The surface that this nanobody covered on its target, a DUF1844 domain-containing protein from unclassified Planctomycetota, was formed mainly by two helices and a loop. The helix near the N-terminus offered leucines among small side chains, the loop after it presented valine, proline and leucine, and the C-terminal helix mixed leucines with polar and charged residues. All structures and binding outcomes here were computed, and none was checked by experiment.

Target sequence: MPQANFALFLSGLATEALIYLGEVENPLTKKKEKNLQRAKYSIDLLNIIEEKTKGNLSDQEKALLEQLLYDLRMRFVKASEK

Starting nanobody: QVQLQESGGGLVQPGGSLRLSCAASGSSFIIPAMGWYRQAPGKQREQVATITPYGETNYADSVKGRFTISRDNAKNTVYLQMNSLKPEDTAVYYCNALLYSLGATVRYSWGQGTQVTVSS

Modelled complex:
Amino acid sequence: MPQANFALFLSGLATEALIYLGEVENPLTKKKEKNLQRAKYSIDLLNIIEEKTKGNLSDQEKALLEQLLYDLRMRFVKASEK
Amino acid sequence: QVQLQESGGGLVQPGGSLRLSCAASGSSFIIPAMGWYRQAPGKQREQVATITPYGETNYADSVKGRFTISRDNAKNTVYLQMNSLKPEDTAVYYCNALLYSLGATVRYSWGQGTQVTVSS
């Protein structure tokens, strides 16, 4: 087991979001499949983490989380297009 | 850019052990999910083991109990400990890692592979 840290935690949630947005293959199914409900759930967890950690992040941790959320929201919008 | 370099392959007797390493050079925006795959001559590449950023692992049924995937996040390196090797494990072993850059296409990057041969 790798050592737990905040960047690793965020990386896991971001990876799940990318998979369910259809950006990359799901490694278990070996297919790109959108599941926007699951992707939204991972992004919503990142939103909750941002709220609950306000004032307690290093500058680097804060920048990582803000940049992840901005980028994942943009990808979510694109994945939702008709 | 992330580049992946496998090492540790070779010729080994049945029942023997090998440890593969795969170092990711360069940077990814996040700590990547990584995995080991193999391709025997004339066959499709198959998943051997995967590891998430959290350290959660998944294994092909054919290697469970014999192979162990692990990672060192400080070095961006993934390992595959292969024990109780069988001739059926003979293949080129590839590692991969998920590449994520902000605003860019997300994809898996692959290494060049390392040969593992299990033979008397």

Numbering is sequential along each chain and follows no antibody scheme. In the starting model, the binder's CDR1 bridged the helices, CDR2 lay against the target around Gly12 and at Leu28, and CDR3 stretched from the target's Val24 to its Asp71 and Arg75. Each design was made from, and compared with, the best sequence so far, called the reference.

The I30Q/P53F/Y108V design was predicted to bind more weakly than the starting nanobody. Binder Ile30 had packed against the target's Ser11, Ala14 and Leu68, Pro53 against Ser11 and Gly12, and Tyr108 against Val24 and Glu25, with a hydrogen bond to the Glu25 backbone. The variant could not be placed reliably, so its contacts were unknown. Phenylalanine may have been too bulky so close to the helix, but either of the other replacements could also have been responsible.

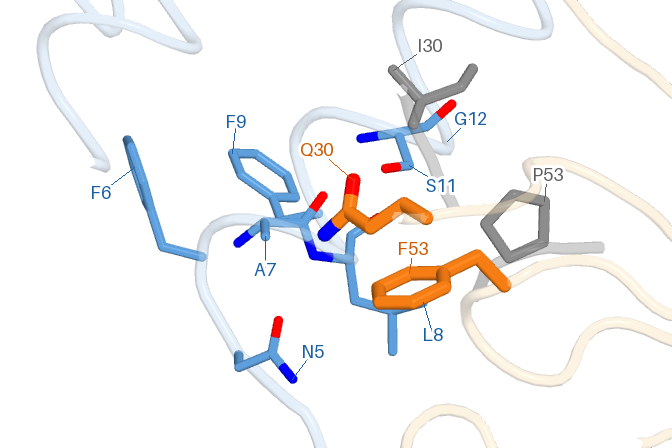
I30Q and P53F laid onto the reference pose near target Leu8, Ser11 and Gly12, with old side chains in gray, new ones in orange and target residues in blue. Throughout, dashed lines are the polar contacts of just the one model drawn; the description keeps to bonds found in a majority of the models.

With I31T/L98M/Y100I, predicted binding was weaker. In the reference, binder Ile31 touched target Ala7 and Leu8, Leu98 touched Val24, and Tyr100 lay against Leu18 and Leu68 while hydrogen-bonding to Asp71. No dependable pose emerged for the variant. Isoleucine has neither the reach nor the hydroxyl with which tyrosine linked the two helices, a plausible cost that could not be separated from the other changes.

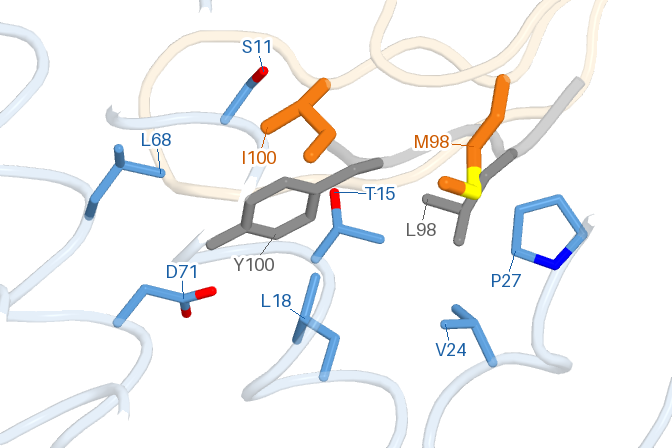
Y100I and L98M among target Leu18, Val24, Leu68 and Asp71.

L98V alone gave a nanobody expected to bind more weakly. Leu98, in the binder's CDR3, had rested on Val24 of the target loop. Valine is also hydrophobic, but it is shorter and branches closer to the backbone. Although the new pose was uncertain, the result suggested that this position needed leucine's length or shape to meet the loop.

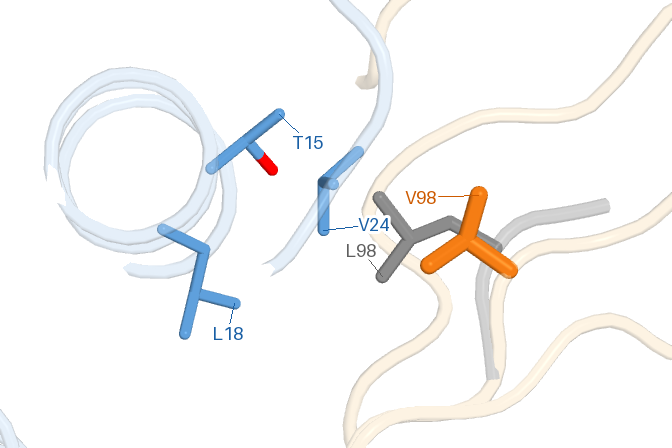
L98V beside target Thr15, Leu18 and Val24.

The pair P53M/Y108P lowered the predicted affinity. It removed both the compact binder proline lying against target Ser11 and Gly12 and the tyrosine that had held Val24 and Glu25, and the variant's position on the target was unresolved. A long methionine may have fitted poorly against the helix, while proline at 108, which lacks a backbone NH, may have disturbed the end of CDR3.

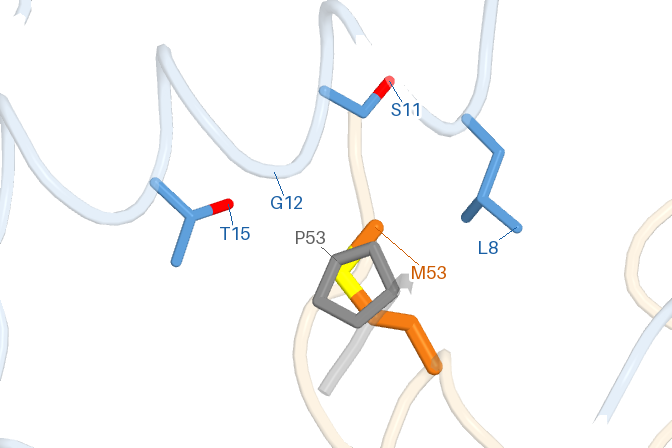
P53M facing target Leu8, Ser11, Gly12 and Thr15.

Weaker binding was predicted for Y54H/S101Q/V106G. Binder Tyr54 had covered target Phe9 and Gly12 and hydrogen-bonded to the backbone of Phe9 and Leu13. In CDR3, the Ser101 backbone had bonded to target Arg75, and Val106 had nestled against Leu18, Glu23 and Val24. Glycine leaves no side chain to fill that last site, which offered one explanation, but with three replacements and no trustworthy pose the cause stayed open.

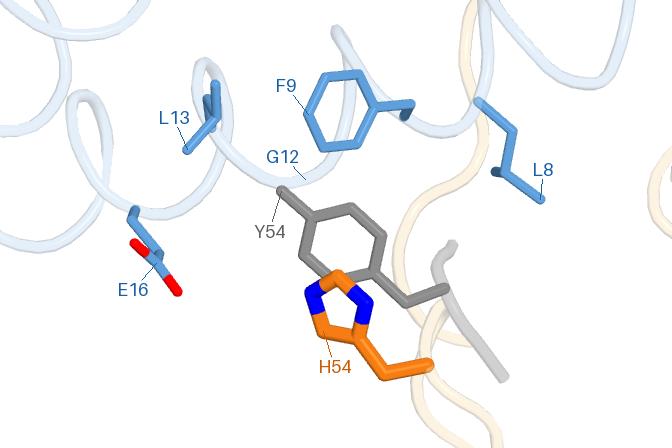
Y54H near target Phe9, Gly12, Leu13 and Glu16.

The N58A design was predicted to bind more tightly and became the reference. This CDR2 position touched target Leu28 both as asparagine and as alanine. New contacts appeared nearby, where binder Ala33 and Thr50 now met target Pro27 and binder Thr52 met Leu28. Exchanging a polar amide for a methyl group probably let this face of the nanobody settle closer to the hydrophobic part of the loop.

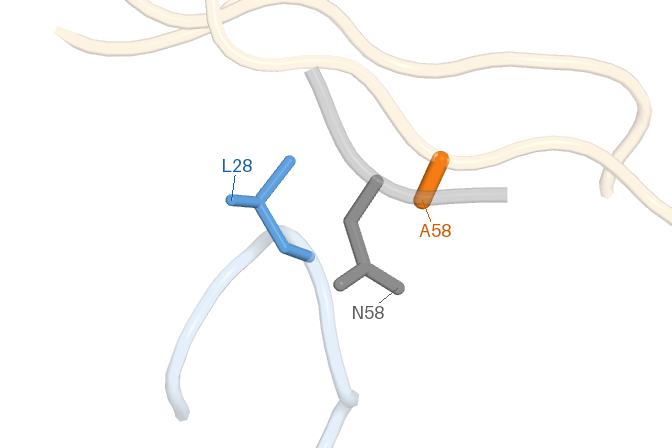
N58A next to target Leu28.

On that background, I30T/A104S/Y108N weakened the modelled binding. In the new reference, binder Ile30 lay against target Ser11, Leu64 and Leu68, the Ala104 backbone hydrogen-bonded to Arg75, and Tyr108 now bonded to Lys30. The variant gave no credible arrangement to compare. Threonine would offer the leucines less hydrophobic surface and asparagine might fall short of the lysine, though neither effect was isolated.

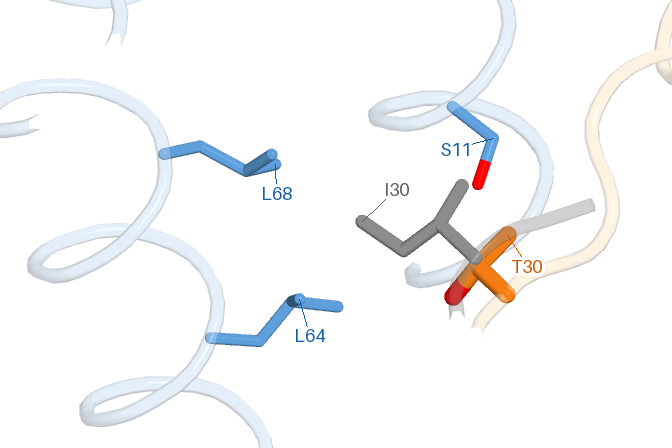
I30T laid onto the reference pose, with target Ser11, Leu64 and Leu68.

A33M, a single replacement in CDR1, was computed to bind more weakly. Binder Ala33 had come into contact with target Pro27 after N58A. Where the methionine went could not be established, but the simplest reading was that a space suited to a methyl group could not take a long side chain, however hydrophobic.

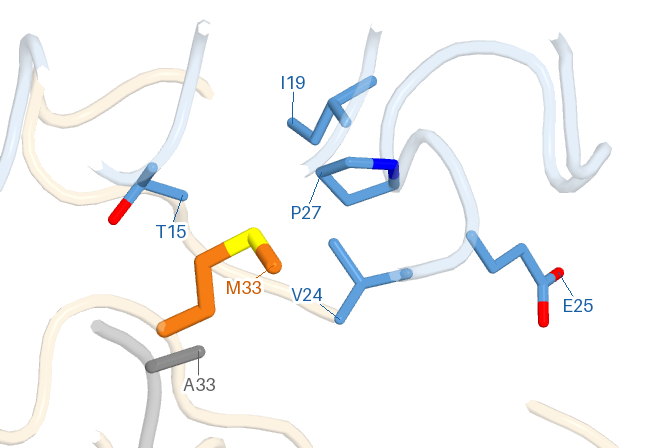
A33M near target Thr15, Ile19, Val24 and Pro27.

For E56L/L102Y/A104L, the prediction was far weaker binding. Binder Glu56 had leaned on target Leu28, Leu102 on Gln67 and Asp71, and Ala104 had bonded to Arg75 through its backbone. Larger side chains at 102 and 104 might have crowded the CDR3 tip where its main chain approached the helix. Without a reliable model of the complex, however, the size of the loss could not be traced to any one replacement.

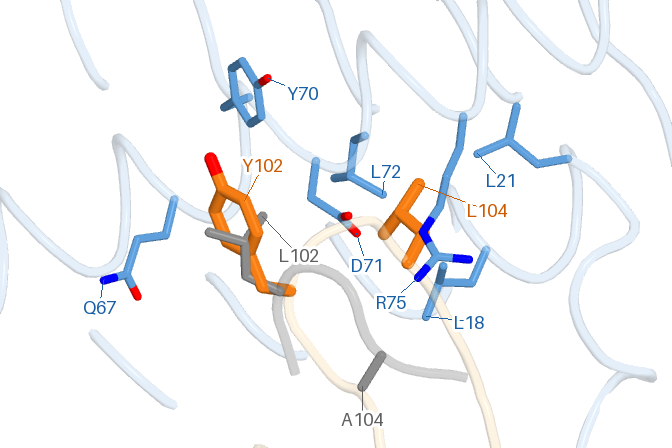
L102Y and A104L overlaid on the reference pose, with target Gln67, Tyr70, Asp71 and Arg75.

The T57D/G103D/Y108L design was expected to bind more weakly, and it adopted a different pose. Binder Gly103 had made a backbone hydrogen bond to target Asp71, whereas Asp103 kept no stable contact. Binder residue 108 left Lys30 for the target's Ala63, Leu64 and Gln67, and residue 57 went from grazing Leu28 to grazing Tyr70. Repulsion between the new Asp103 and target Asp71, or the loss of glycine's flexibility, may have helped dislodge the original arrangement.

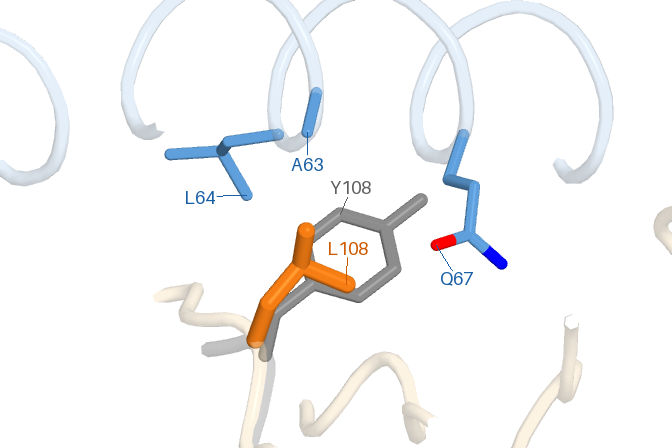
Y108L with the old binder laid onto the new pose, beside target Ala63, Leu64 and Gln67.

Tighter binding was predicted for T52I/L102P, and both replacements joined N58A in the reference. Binder Thr52 had touched only target Leu28, while Ile52 reached Pro27 as well, giving the loop a more hydrophobic partner. Pro102 kept the contacts that leucine had made with target Gln67 and Asp71, and its ring may have steadied the CDR3 turn. Either replacement, or both, could have supplied the gain.

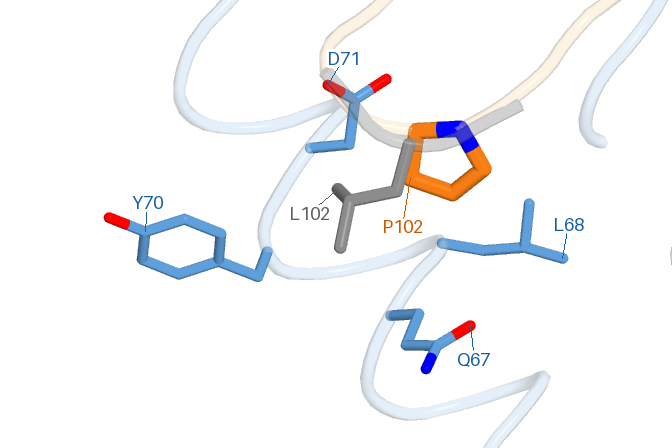
L102P against target Gln67, Leu68, Tyr70 and Asp71.

P32A/Y54E/Y100R caused a large drop in predicted affinity. Binder Pro32 had sat on target Thr15, Tyr54 on Phe9 and Gly12, and Tyr100 on Leu18, Leu68 and Asp71, with both tyrosines also making hydrogen bonds. The variant found no convincing pose. Arginine could in principle pair with Asp71, but it would also bring charge against the leucines. Trading both aromatic rings for charged groups was a likely burden, although the individual shares were unknown.

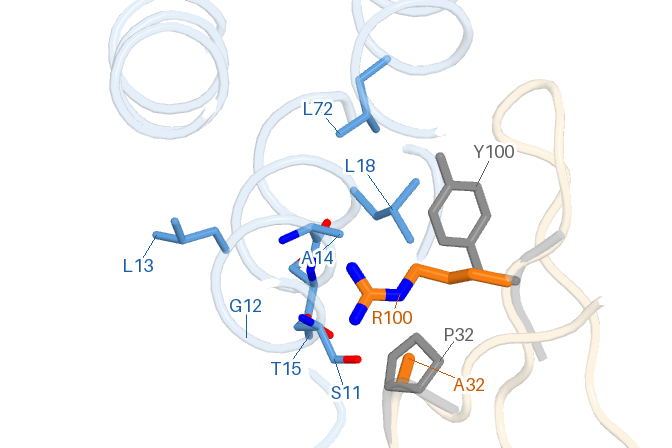
Y100R and P32A superposed on the reference pose, near target Ala14, Thr15, Leu18 and Leu72.

The P32L/A104G/V106I design was modelled to bind more tightly and was carried forward whole. Binder Leu32 kept proline's contact with target Thr15 and extended to Leu18. Ile106 lay on Leu18 and Val24 as valine had, Gly104 preserved the backbone bond to Arg75, and binder Ile30 regained a contact with target Leu64. Fuller hydrophobic packing around Leu18 was a reasonable explanation, but none of the three replacements was tried alone.

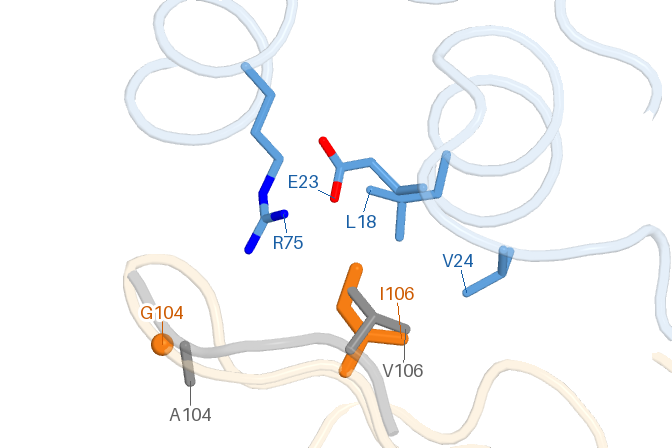
V106I and A104G with target Leu18, Glu23, Val24 and Arg75.

S28G/Y54R/L99I left predicted binding about the same, and the reference was kept. Binder positions 28 and 99 had no lasting contact with the target before or after. At 54, tyrosine's packing and its hydrogen bonds to the helix backbone gave way to a salt bridge between arginine and target Glu16, apparently an even exchange.

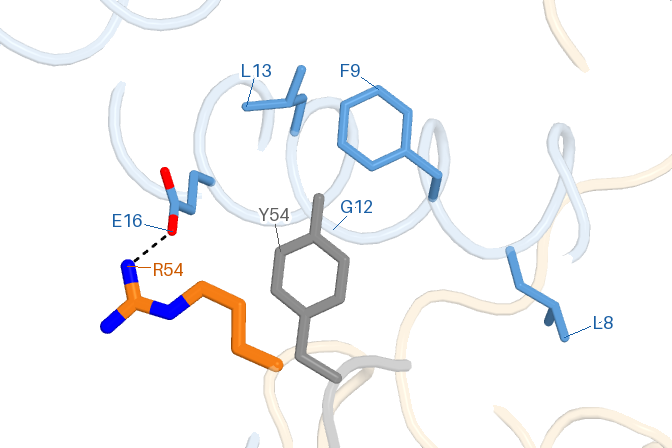
Y54R near target Phe9, Gly12, Leu13 and Glu16.

By itself, Y54R was predicted to bind about as tightly as the reference and was not adopted. Binder Arg54 lay against target Glu16 and formed the salt bridge, in place of tyrosine's contacts with Phe9, Gly12 and Leu13. An aromatic ring was therefore not essential here. The nearby acid might also have repelled the glutamate tried earlier at 54, while histidine, shorter and mostly neutral, would have been a poorer partner for it than arginine. Both of those had come with other replacements, however.

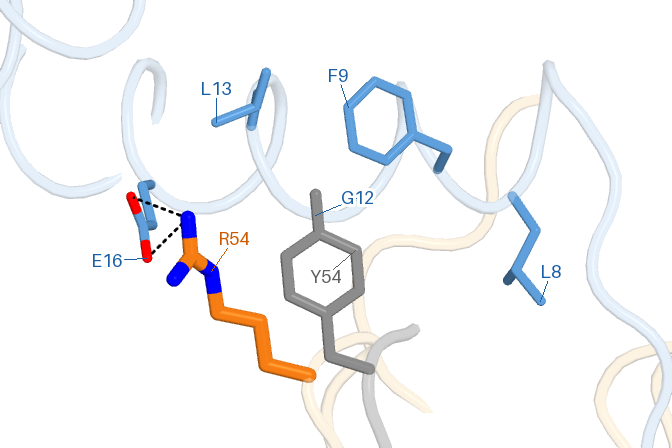
Y54R as a single replacement, with target Leu8, Phe9, Gly12 and Glu16.

Computed affinity was essentially unchanged by L99I/R107Y, so the reference stood. Neither of these CDR3 positions engaged the target consistently, with the old side chains or the new. They probably pointed away from the interface, which would explain why they tolerated change when the adjacent Leu98 had not.

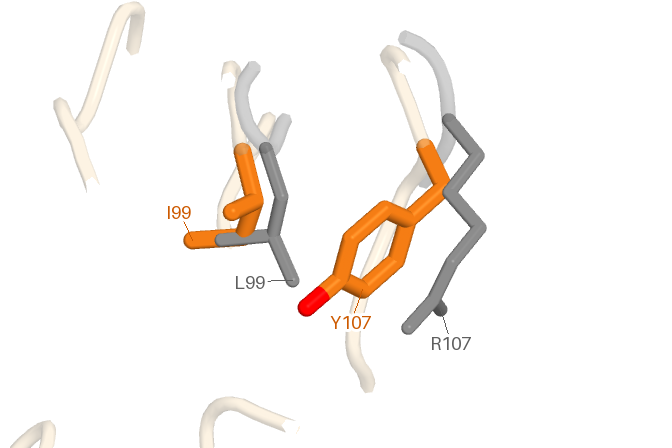
L99I and R107Y, with no target residue close enough to be drawn.

Combining Y54R/L99I made no appreciable difference to predicted binding, and neither replacement was retained. Binder Arg54 again traded tyrosine's contacts for a salt bridge with target Glu16, and residue 99 stayed out of the interface. Nothing suggested that the two reinforced each other.

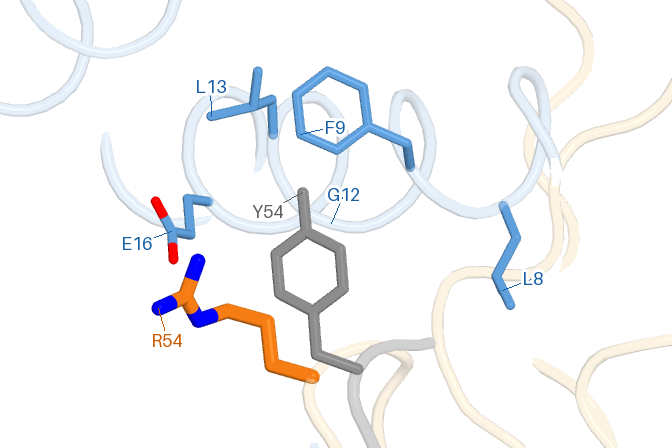
Y54R in the Y54R/L99I design, beside target Phe9, Leu13 and Glu16.

The best design overall carried P32L/T52I/N58A/L102P/A104G/V106I. It was predicted to bind far more tightly than the starting nanobody, with moderate confidence in the modelled interface.

Final nanobody: QVQLQESGGGLVQPGGSLRLSCAASGSSFIILAMGWYRQAPGKQREQVATIIPYGETAYADSVKGRFTISRDNAKNTVYLQMNSLKPEDTAVYYCNALLYSPGGTIRYSWGQGTQVTVSS

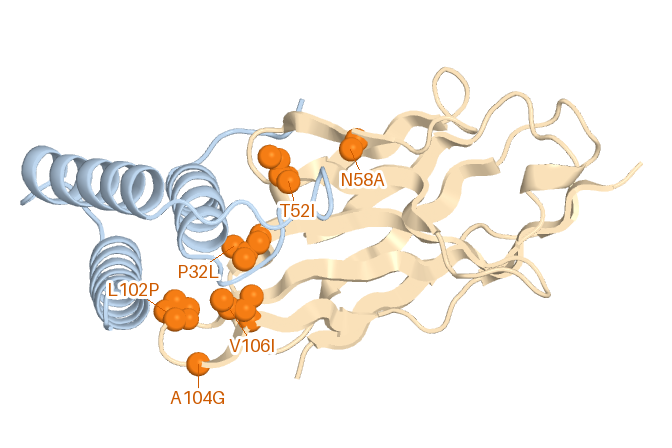
The whole final complex, with the target in pale blue, the binder in pale orange and the side chains that differ from the start as orange spheres.

Taken together, the predictions favored hydrophobic side chains of well-matched size. Against the target loop's Pro27 and Leu28, that meant alanine at binder positions 33 and 58, accompanied by isoleucine at 52. Across the target's Thr15, Leu18 and Val24, it meant larger aliphatic residues, namely binder Leu32, Leu98 and Ile106. The preferences at 33, 58 and 98 rested on single replacements and were the clearest. On the helices, the favored designs kept binder Ile30 and Tyr100 as bridges, a compact Pro53 by target Gly12, and either tyrosine at 54 or an arginine that reached target Glu16. A CDR3 tip of Pro102, Gly103 and Gly104 offered backbone hydrogen bonds to target Asp71 and Arg75, while binder Tyr108 reached Lys30.

The predictions argued against methionine at binder position 33 and valine at 98. Less certainly, because the replacements came in groups, they also disfavored bulk at 53, large or acidic residues at the CDR3 tip, polar residues at 30, glycine at 106, and the loss of tyrosine at 100 or 108.